The target is a viral A-type inclusion protein from Pedobacter: MKNIIQVLVLLGMMMSCTPKENNENVRAELMKFHDQLMMDNEAIIGNQMKLDTLLKDLKGLKVKYPAIDTVKEKANINEMLKRLTQVEDKMNDWMHNFNADFKDPSPEATLQYFKAEREKIAAIANAYQQEINSSNAYLNQKK

The starting design is a 65-residue minibinder: MSRLKRVRRLKKLGAKFLDLRKRFGLDTDEEIKSRADAVSKYLKGMYPEEVEELEEEDEDEDEDE

Computed backbone of the complex, before any changes:
């Protein structure tokens, strides 16, 4: 069962010597992080809204969890809301400042711009995950 | 913070995400419209009261122009 098309495709892939970090590949990775953040941004807002709901009824939360200190719990919820907003602001600021059309006459300078922006958006994606996971842990504990 | 304000921000950021995809050359105008319609449908399913109020605000602003 030999497939000459599969062999030709594999040979073609092995003979392709494109640099791993070319403009096309770096831009594709940038967009991968961007798309991940687009999906995760709903989780940021959804968790903020769930936390808002808890703040509106701290008495109900105390009834359900009598051991909590409502003053401390209010402060904790507000801190989580602040951090969720801060990561969202980082993404908004990045999208505002990012030049998707950046082009320098030097191909190397163009590539370095997108590499630097890839590092920035990767850090934002990590910060999103940290705050989503932290707020999810709290919200799951206080169902 | 009101739920309406948070849904408005989600909708606004969603539009920015889609605009960046277009500027990056990854989507045609038709694909952007399709993604925008999918996002709109998702928001209506998840936040129906807030989306309805936002749609009323948009209609009022258009009429006041």
């Amino acid at each position: 069962m030999k497939n000459i098309i599969q062999v030709l495709v594999l040979l073609g892939m092995m003979m392709s010597c494109t640099p791993k970090e070319n403009n096309e590949n770096v831009r594709a990775e940038l967009m991968k992080f961007h798309d991940q953040l687009m999906m995760d941004n709903e989780a940021i807002i959804g968790n903020q809204m769930k936390l808002d709901t808890l703040l509106k009824d701290l008495k109900g939360l105390k009834v359900k969890y009598p051991a909590i200190d409502t003053v401390k719990e209010k402060a904790n919820i507000n801190e989580m809301l602040k951090r969720l907003t801060q990561v969202e602001d980082k993404m908004n600021d990045w999208m505002h400042n990012f030049n998707a059309d950046f082009k320098d006459p030097s191909p190397e300078a163009t590539l370095q711009y997108f590499k630097a922006e890839r590092e920035k958006i990767a850090a934002i994606a990590n910060a999103y995950q940290q705050e989503i996971n932290s707020s999810n842990a709290y919200l799951n504990q206080k169902k | 913070m009101s739920r309406l304000k948070r849904v408005r921000r989600l909708k606004k950021l969603g539009a920015k995400f889609l605009d960046l995809r277009k500027r990056f050359g990854l989507d045609t105008d038709e694909e952007i419209k399709s993604r925008a319609d999918a996002v709109s449908k998702y928001l209506k399913g998840m936040y129906p009261e807030e989306v309805e109020e936002l749609e009323e605000e948009d209609e009022d602003e258009d009429e006041d122009e």

The site is mostly helical. The binder's first helix runs from target Met49 and Asp52, past acidic Glu88, to a largely nonpolar patch around Met31 and Phe98. All structures and binding outcomes here are computed, not measured. Each mutant is built on and compared with the baseline, the best design so far.

## Mutant 1

Binder Phe24, in the first helix, lies against target Arg27, Met31, Phe98, Ala100 and Phe114. Can a mutant with aspartate in place of Phe24 out-bind the baseline?

No, it is predicted to fall far short. Asp24 forms a salt bridge with target Arg27, but the packing disappears and the binder shifts. One charge pair apparently cannot replace that nonpolar contact.

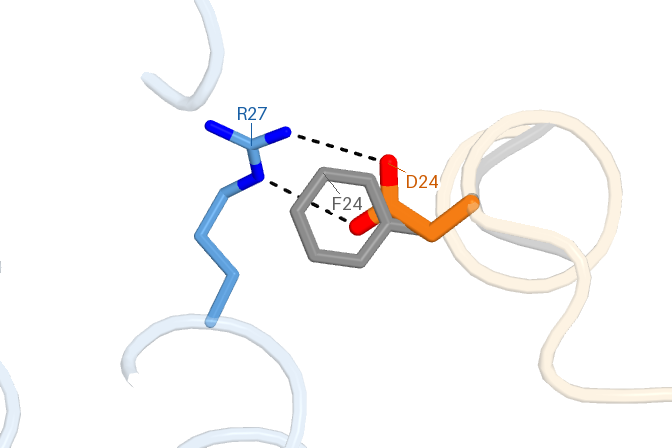
Aspartate (orange) in place of Phe24 (gray) appears beside target Arg27 (blue), with the binders overlaid. Dashes in these pictures mark polar contacts in a single prediction; the text counts only contacts that most of the models share.

## Mutant 2

Midway along that helix, binder Phe17 touches target His34, Leu37, Met38, Asn41, Met91 and Met95. How does leucine in place of Phe17 change binding?

It erodes predicted binding. Leucine loses target Leu37, Asn41 and a backbone hydrogen bond with His34, suggesting that it underfills the pocket.

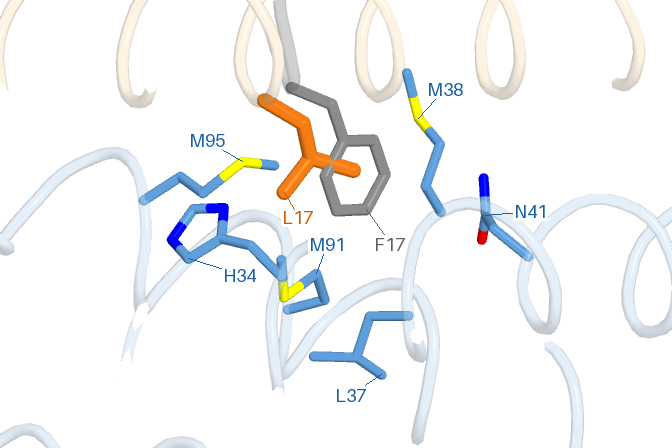
Leucine in place of Phe17 is shown with target His34, Leu37 and Asn41.

## Mutant 3

Binder Leu13, one turn earlier, rests on target Glu88 and Asn92. What is the call on glutamate in place of Leu13: keep, cut or indifferent?

Cut; predicted binding worsens greatly. No reliable bound arrangement emerges, so repulsion from target Glu88 is only a plausible explanation.

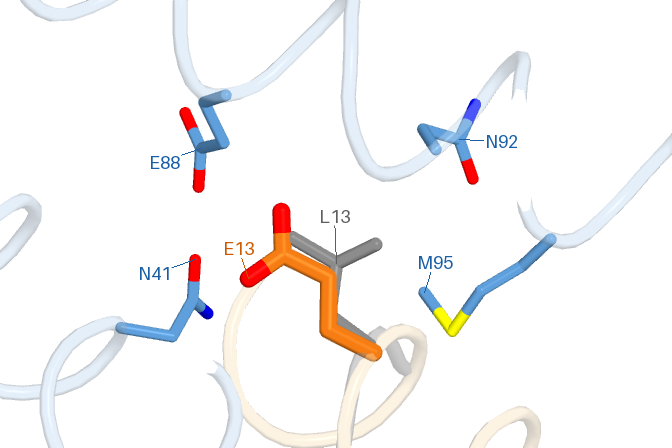
Glutamate in place of Leu13 is overlaid on the earlier pose near target Glu88 and Asn92.

## Mutant 4

Is binding preserved with asparagine in place of Leu13, facing the same two target residues?

Yes, it is essentially preserved in the prediction. Asn13 hydrogen-bonds to target Glu88 while binder Lys16 loses its bond to target Asn92, perhaps an even trade. The baseline stays.

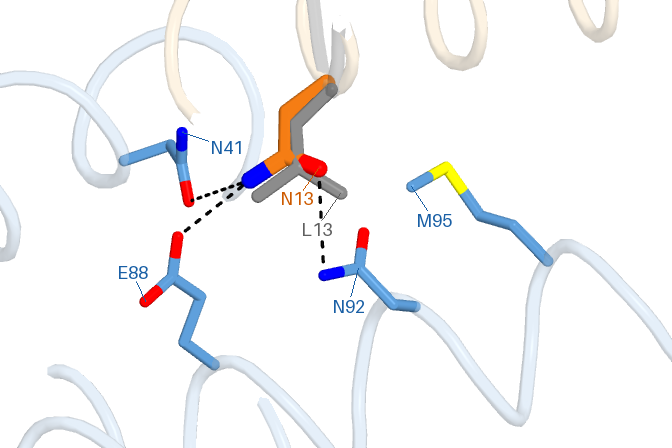
Asparagine in place of Leu13 is shown with target Glu88 and Asn92.

## Mutant 5

Again opposite target Glu88 and Asn92, what is the impact of methionine in place of Leu13?

Predicted binding strength increases, and this becomes the baseline. Met13 keeps both contacts, while binder Arg9 and Lys16 gain packing against target Ile45 and Asn92, respectively. The flexible, uncharged chain may help its neighbours settle.

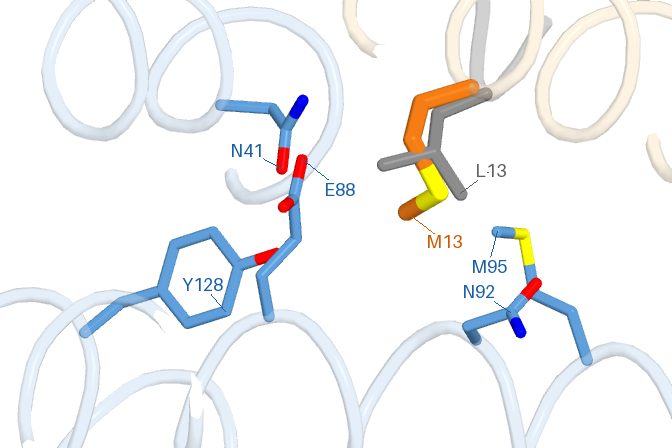
Methionine in place of Leu13 is shown with target Glu88, Asn92 and Met95.

## Mutant 6

Binder Phe24 covers the nonpolar patch, while loop residue Tyr47 touches target Met49 and hydrogen-bonds to Glu42. Can leucine in place of Phe24, with glycine in place of Tyr47, beat the baseline?

No, modelled binding falls far short. Leu24 retains only target Met31 and Phe98, and Gly47 makes no lasting contact. Either loss could be responsible.

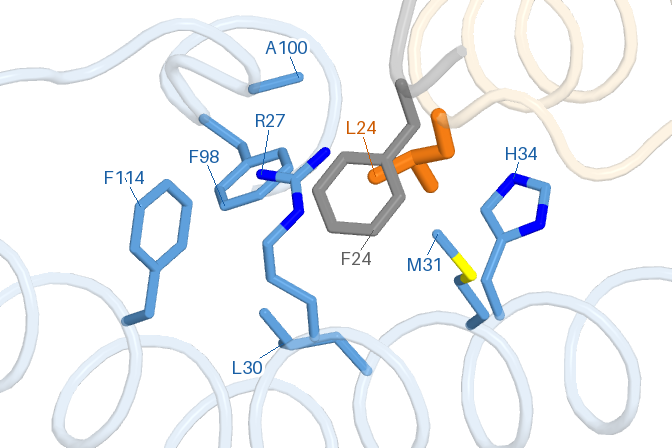
Leucine in place of Phe24 is shown with target Met31 and Phe98.

## Mutant 7

In the binder's first helix, Arg6 touches target Met49, hydrogen-bonds to Gln48 and pairs with Asp52; binder Arg23 grazes the target's Phe98 loop. What do glutamine in place of Arg6 and tyrosine in place of Arg23 do?

They sharply erode predicted binding. Tyr23 engages target Asn99, Ala100 and Asp101, but Gln6 lacks the hydrogen bond and salt bridge. That loss may matter, though neither mutation is tested alone.

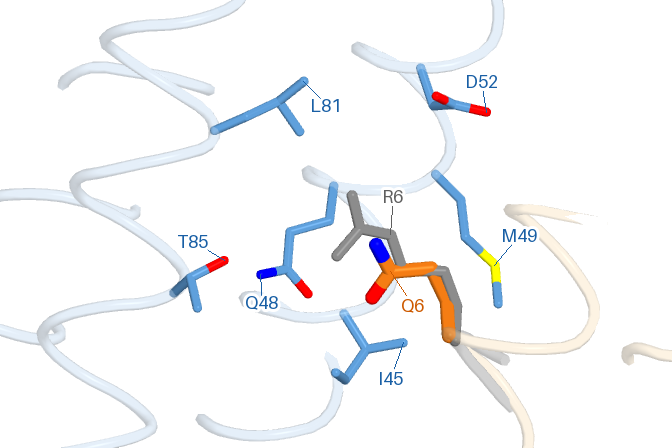
Glutamine in place of Arg6 is shown with target Gln48, Met49 and Asp52.

## Mutant 8

Binder Met13 leans on target Glu88 and Asn92. Is histidine in place of Met13 one to keep, cut or shrug at?

Cut; computed binding is far worse. His13 hydrogen-bonds to target Asn41 and Asn92, but binder Arg9 loses packing and Lys16 its hydrogen bond. The rigid polar ring may disturb these neighbours.

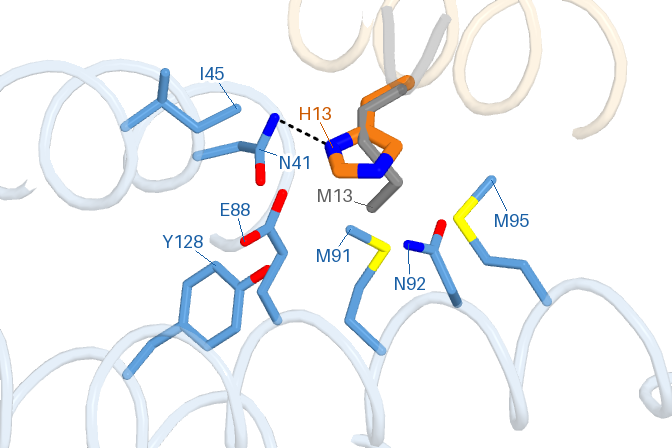
Histidine in place of Met13 is shown with target Asn41, Glu88 and Asn92.

## Mutant 9

Binder Leu26, in the loop after the first helix, touches target Met31. Does binding survive methionine in place of Leu26?

Yes, predicted binding is about the same, and the baseline stays. Met26 makes the same contact, so either nonpolar chain seems adequate.

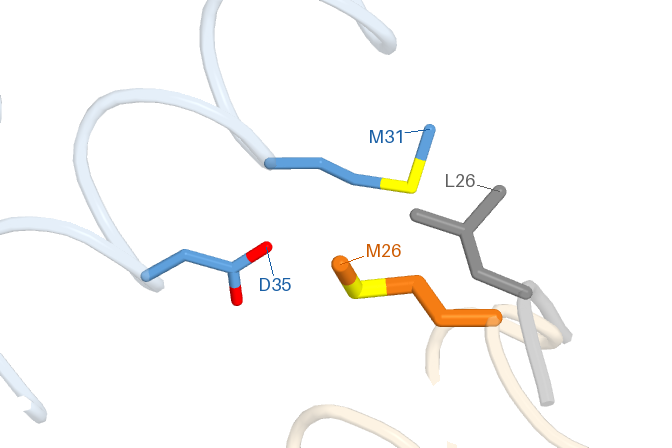
Methionine in place of Leu26 is shown with target Met31 and Asp35.

## Mutant 10

Binder Phe24 and Leu26 share target Met31. How do aspartate in place of Phe24 and isoleucine in place of Leu26 affect binding strength?

Predicted strength drops steeply, and the binder sits differently. Asp24 pairs with target Arg27 but approaches the target's like-charged Glu24, while Ile26 has no steady partner. Given mutant 1, aspartate probably suffices to explain the drop.

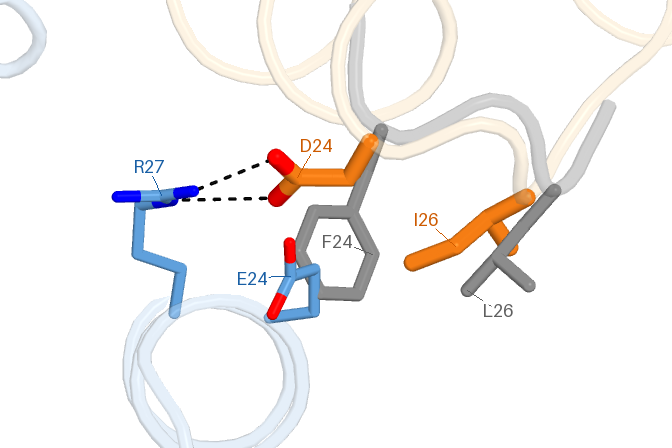
Aspartate in place of Phe24 and isoleucine in place of Leu26 appear with target Glu24 and Arg27, the binders overlaid.

## Mutant 11

Binder Phe17 fills the pocket lined by target Met38, Met91 and Met95. Can arginine in place of Phe17 outdo the baseline?

No, it is predicted to bind far less well. Arg17 hydrogen-bonds to the backbone of target Leu37 and Met38 but abandons Asn41, Met91 and Met95. A charge likely suits this greasy pocket poorly.

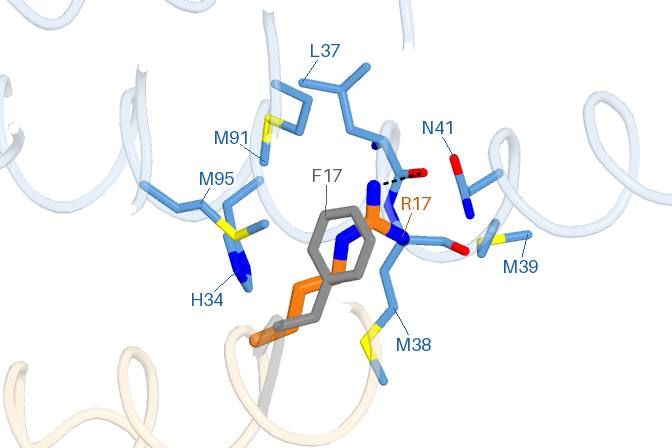
Arginine in place of Phe17 is shown with target His34, Leu37 and Met38.

## Mutant 12

Binder Phe24 contacts target Arg27, Leu30, Met31, Phe98 and Ala100. How does tyrosine in place of Phe24 alter binding?

It greatly erodes modelled binding. The binder shifts, and Tyr24 loses target Arg27 and Leu30. The patch may have trouble accommodating the added hydroxyl.

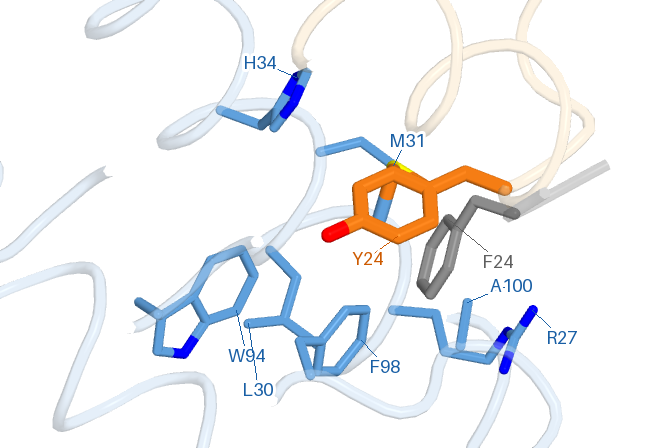
Tyrosine in place of Phe24 is shown with target Met31, Phe98 and Ala100.

## Mutant 13

Binder Phe17 sits by target Met38, and binder Phe24 by target Phe98. Are leucine in place of Phe17 and tyrosine in place of Phe24 worth keeping together?

No, cut them; predicted binding worsens greatly. In a different pose, Leu17 meets target Asn41, Glu42 and Ile45, and Tyr24 meets target Met49. Weakening both anchors seemingly dislodges the helix.

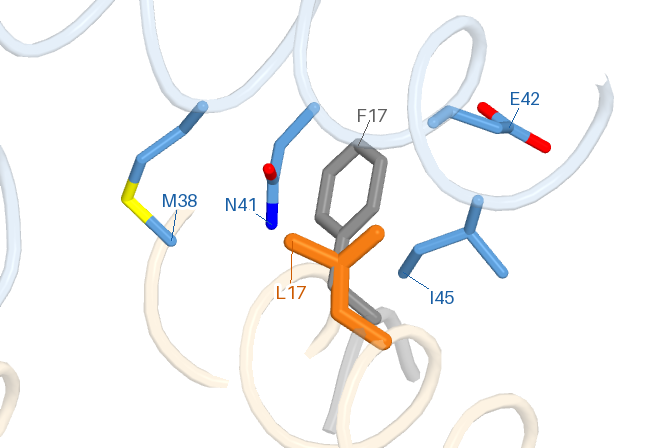
Leucine in place of Phe17 appears with target Asn41, Glu42 and Ile45, the binders overlaid.

## Mutant 14

In the binder's first helix, Leu10 touches target Glu42 and Ile45, while Phe24 occupies the nonpolar patch. Is binding preserved with phenylalanine in place of Leu10 and methionine in place of Phe24?

It is preserved and improved in the prediction, and both mutations join the baseline. Phe10 additionally reaches target Asn41, and Met24 retains target Arg27, Met31, Phe98 and Ala100. The ring may fill spare room while methionine moulds to the patch, but neither can be credited alone.

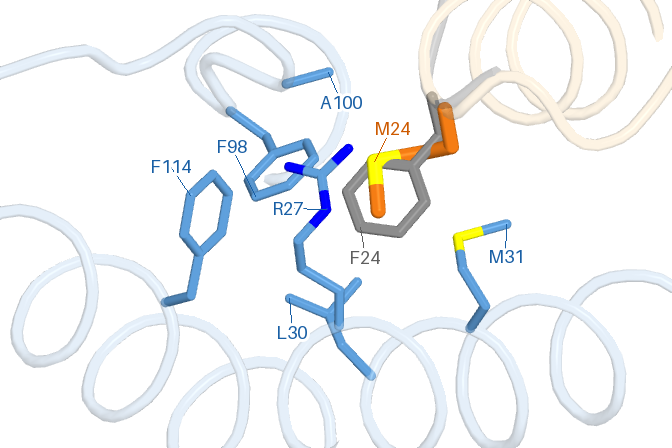
Methionine in place of Phe24 is shown with target Arg27, Met31 and Phe98.

## Mutant 15

Binder Arg23 now hydrogen-bonds to target Phe98's backbone, and Tyr42, in the binder's second helix, touches target Glu42. What impact do lysine in place of Arg23 and phenylalanine in place of Tyr42 have?

Predicted strength is essentially unaffected, so neither is adopted. Phe42 keeps its contact, while Lys23 merely brushes target Ala100 and Asp101, suggesting the hydrogen bond is dispensable.

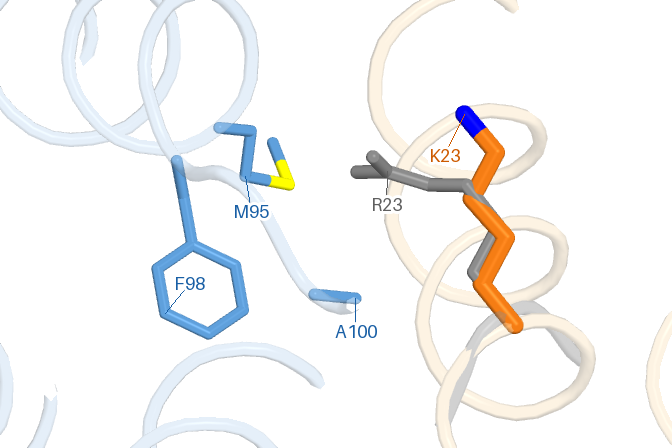
Lysine in place of Arg23 is shown with target Met95, Phe98 and Ala100.

## Mutant 16

Can phenylalanine in place of Tyr42 alone, against target Glu42, out-bind the baseline?

No, the prediction is a tie, and tyrosine stays. Phe42 touches target Glu42 and Ile45; the hydroxyl appears unnecessary.

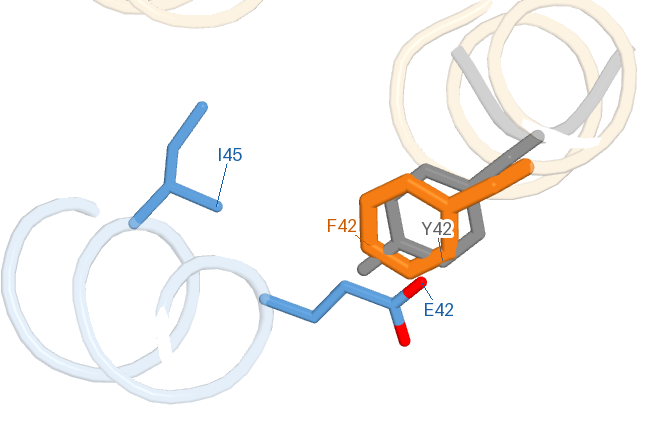
Phenylalanine in place of Tyr42 is shown with target Glu42 and Ile45.

## Mutant 17

Binder Arg6 pairs with target Asp52, and binder Tyr47 covers target Ile45 and Met49. How do phenylalanine in place of Arg6 and lysine in place of Tyr47 change binding?

They erode predicted binding. Phe6 lies against target Ile45, Gln48, Met49 and Asp52 without a salt bridge, and Lys47 finds no stable contact. Either could account for the decline.

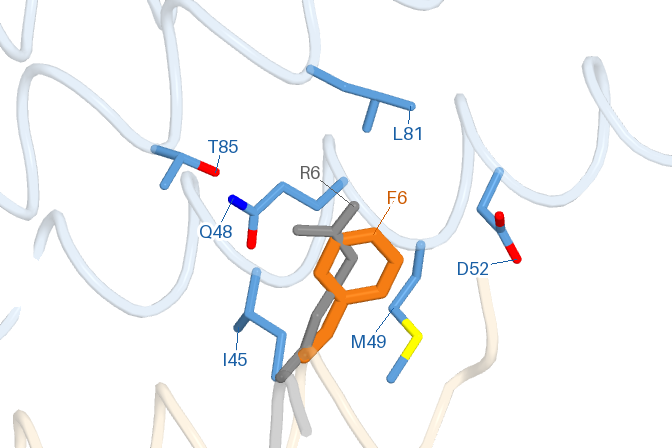
Phenylalanine in place of Arg6 is shown with target Gln48, Met49 and Asp52.

## Mutant 18

Binder Arg3, early in the first helix, and Tyr47 both touch target Met49. What is the call on serine in place of Arg3 with threonine in place of Tyr47?

Cut; computed binding worsens. Ser3 only skims target Met49 and Lys56, and Thr47 holds no contact. Both may be too short, though their effects are not separated.

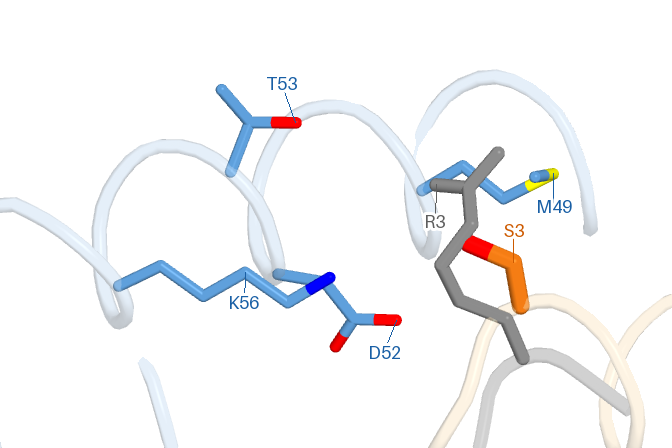
Serine in place of Arg3 is shown with target Met49 and Lys56.

## What the target wants

The best design is mutant 14, predicted to bind far better than the start. It carries phenylalanine in place of Leu10 and methionine in place of both Leu13 and Phe24: MSRLKRVRRFKKMGAKFLDLRKRMGLDTDEEIKSRADAVSKYLKGMYPEEVEELEEEDEDEDEDE

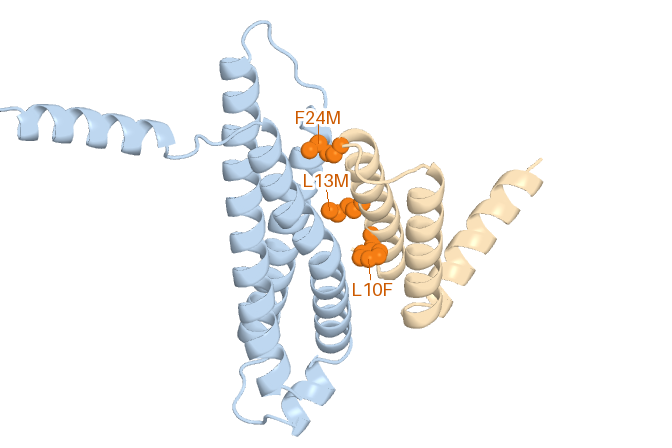
The final complex shows the target in pale blue, the binder in pale orange and its mutated side chains as orange spheres.

The predictions favor a helix with a nonpolar face at binder positions 10, 13, 17, 20 and 24. They prefer phenylalanine at 17 over leucine or arginine, and methionine at 13, where asparagine is tolerated but glutamate and histidine are costly. Position 24 suits phenylalanine, or methionine alongside Phe10, and disfavors aspartate and tyrosine. Leu20 lies against target Trp94 and Phe98 but is never varied.

Around that face, the predictions favor keeping binder Arg6 near target Asp52 and binder Tyr47 over target Ile45 and Met49, although this evidence comes only from paired mutations. Binder positions 23, 26 and 42 appear to tolerate conservative swaps.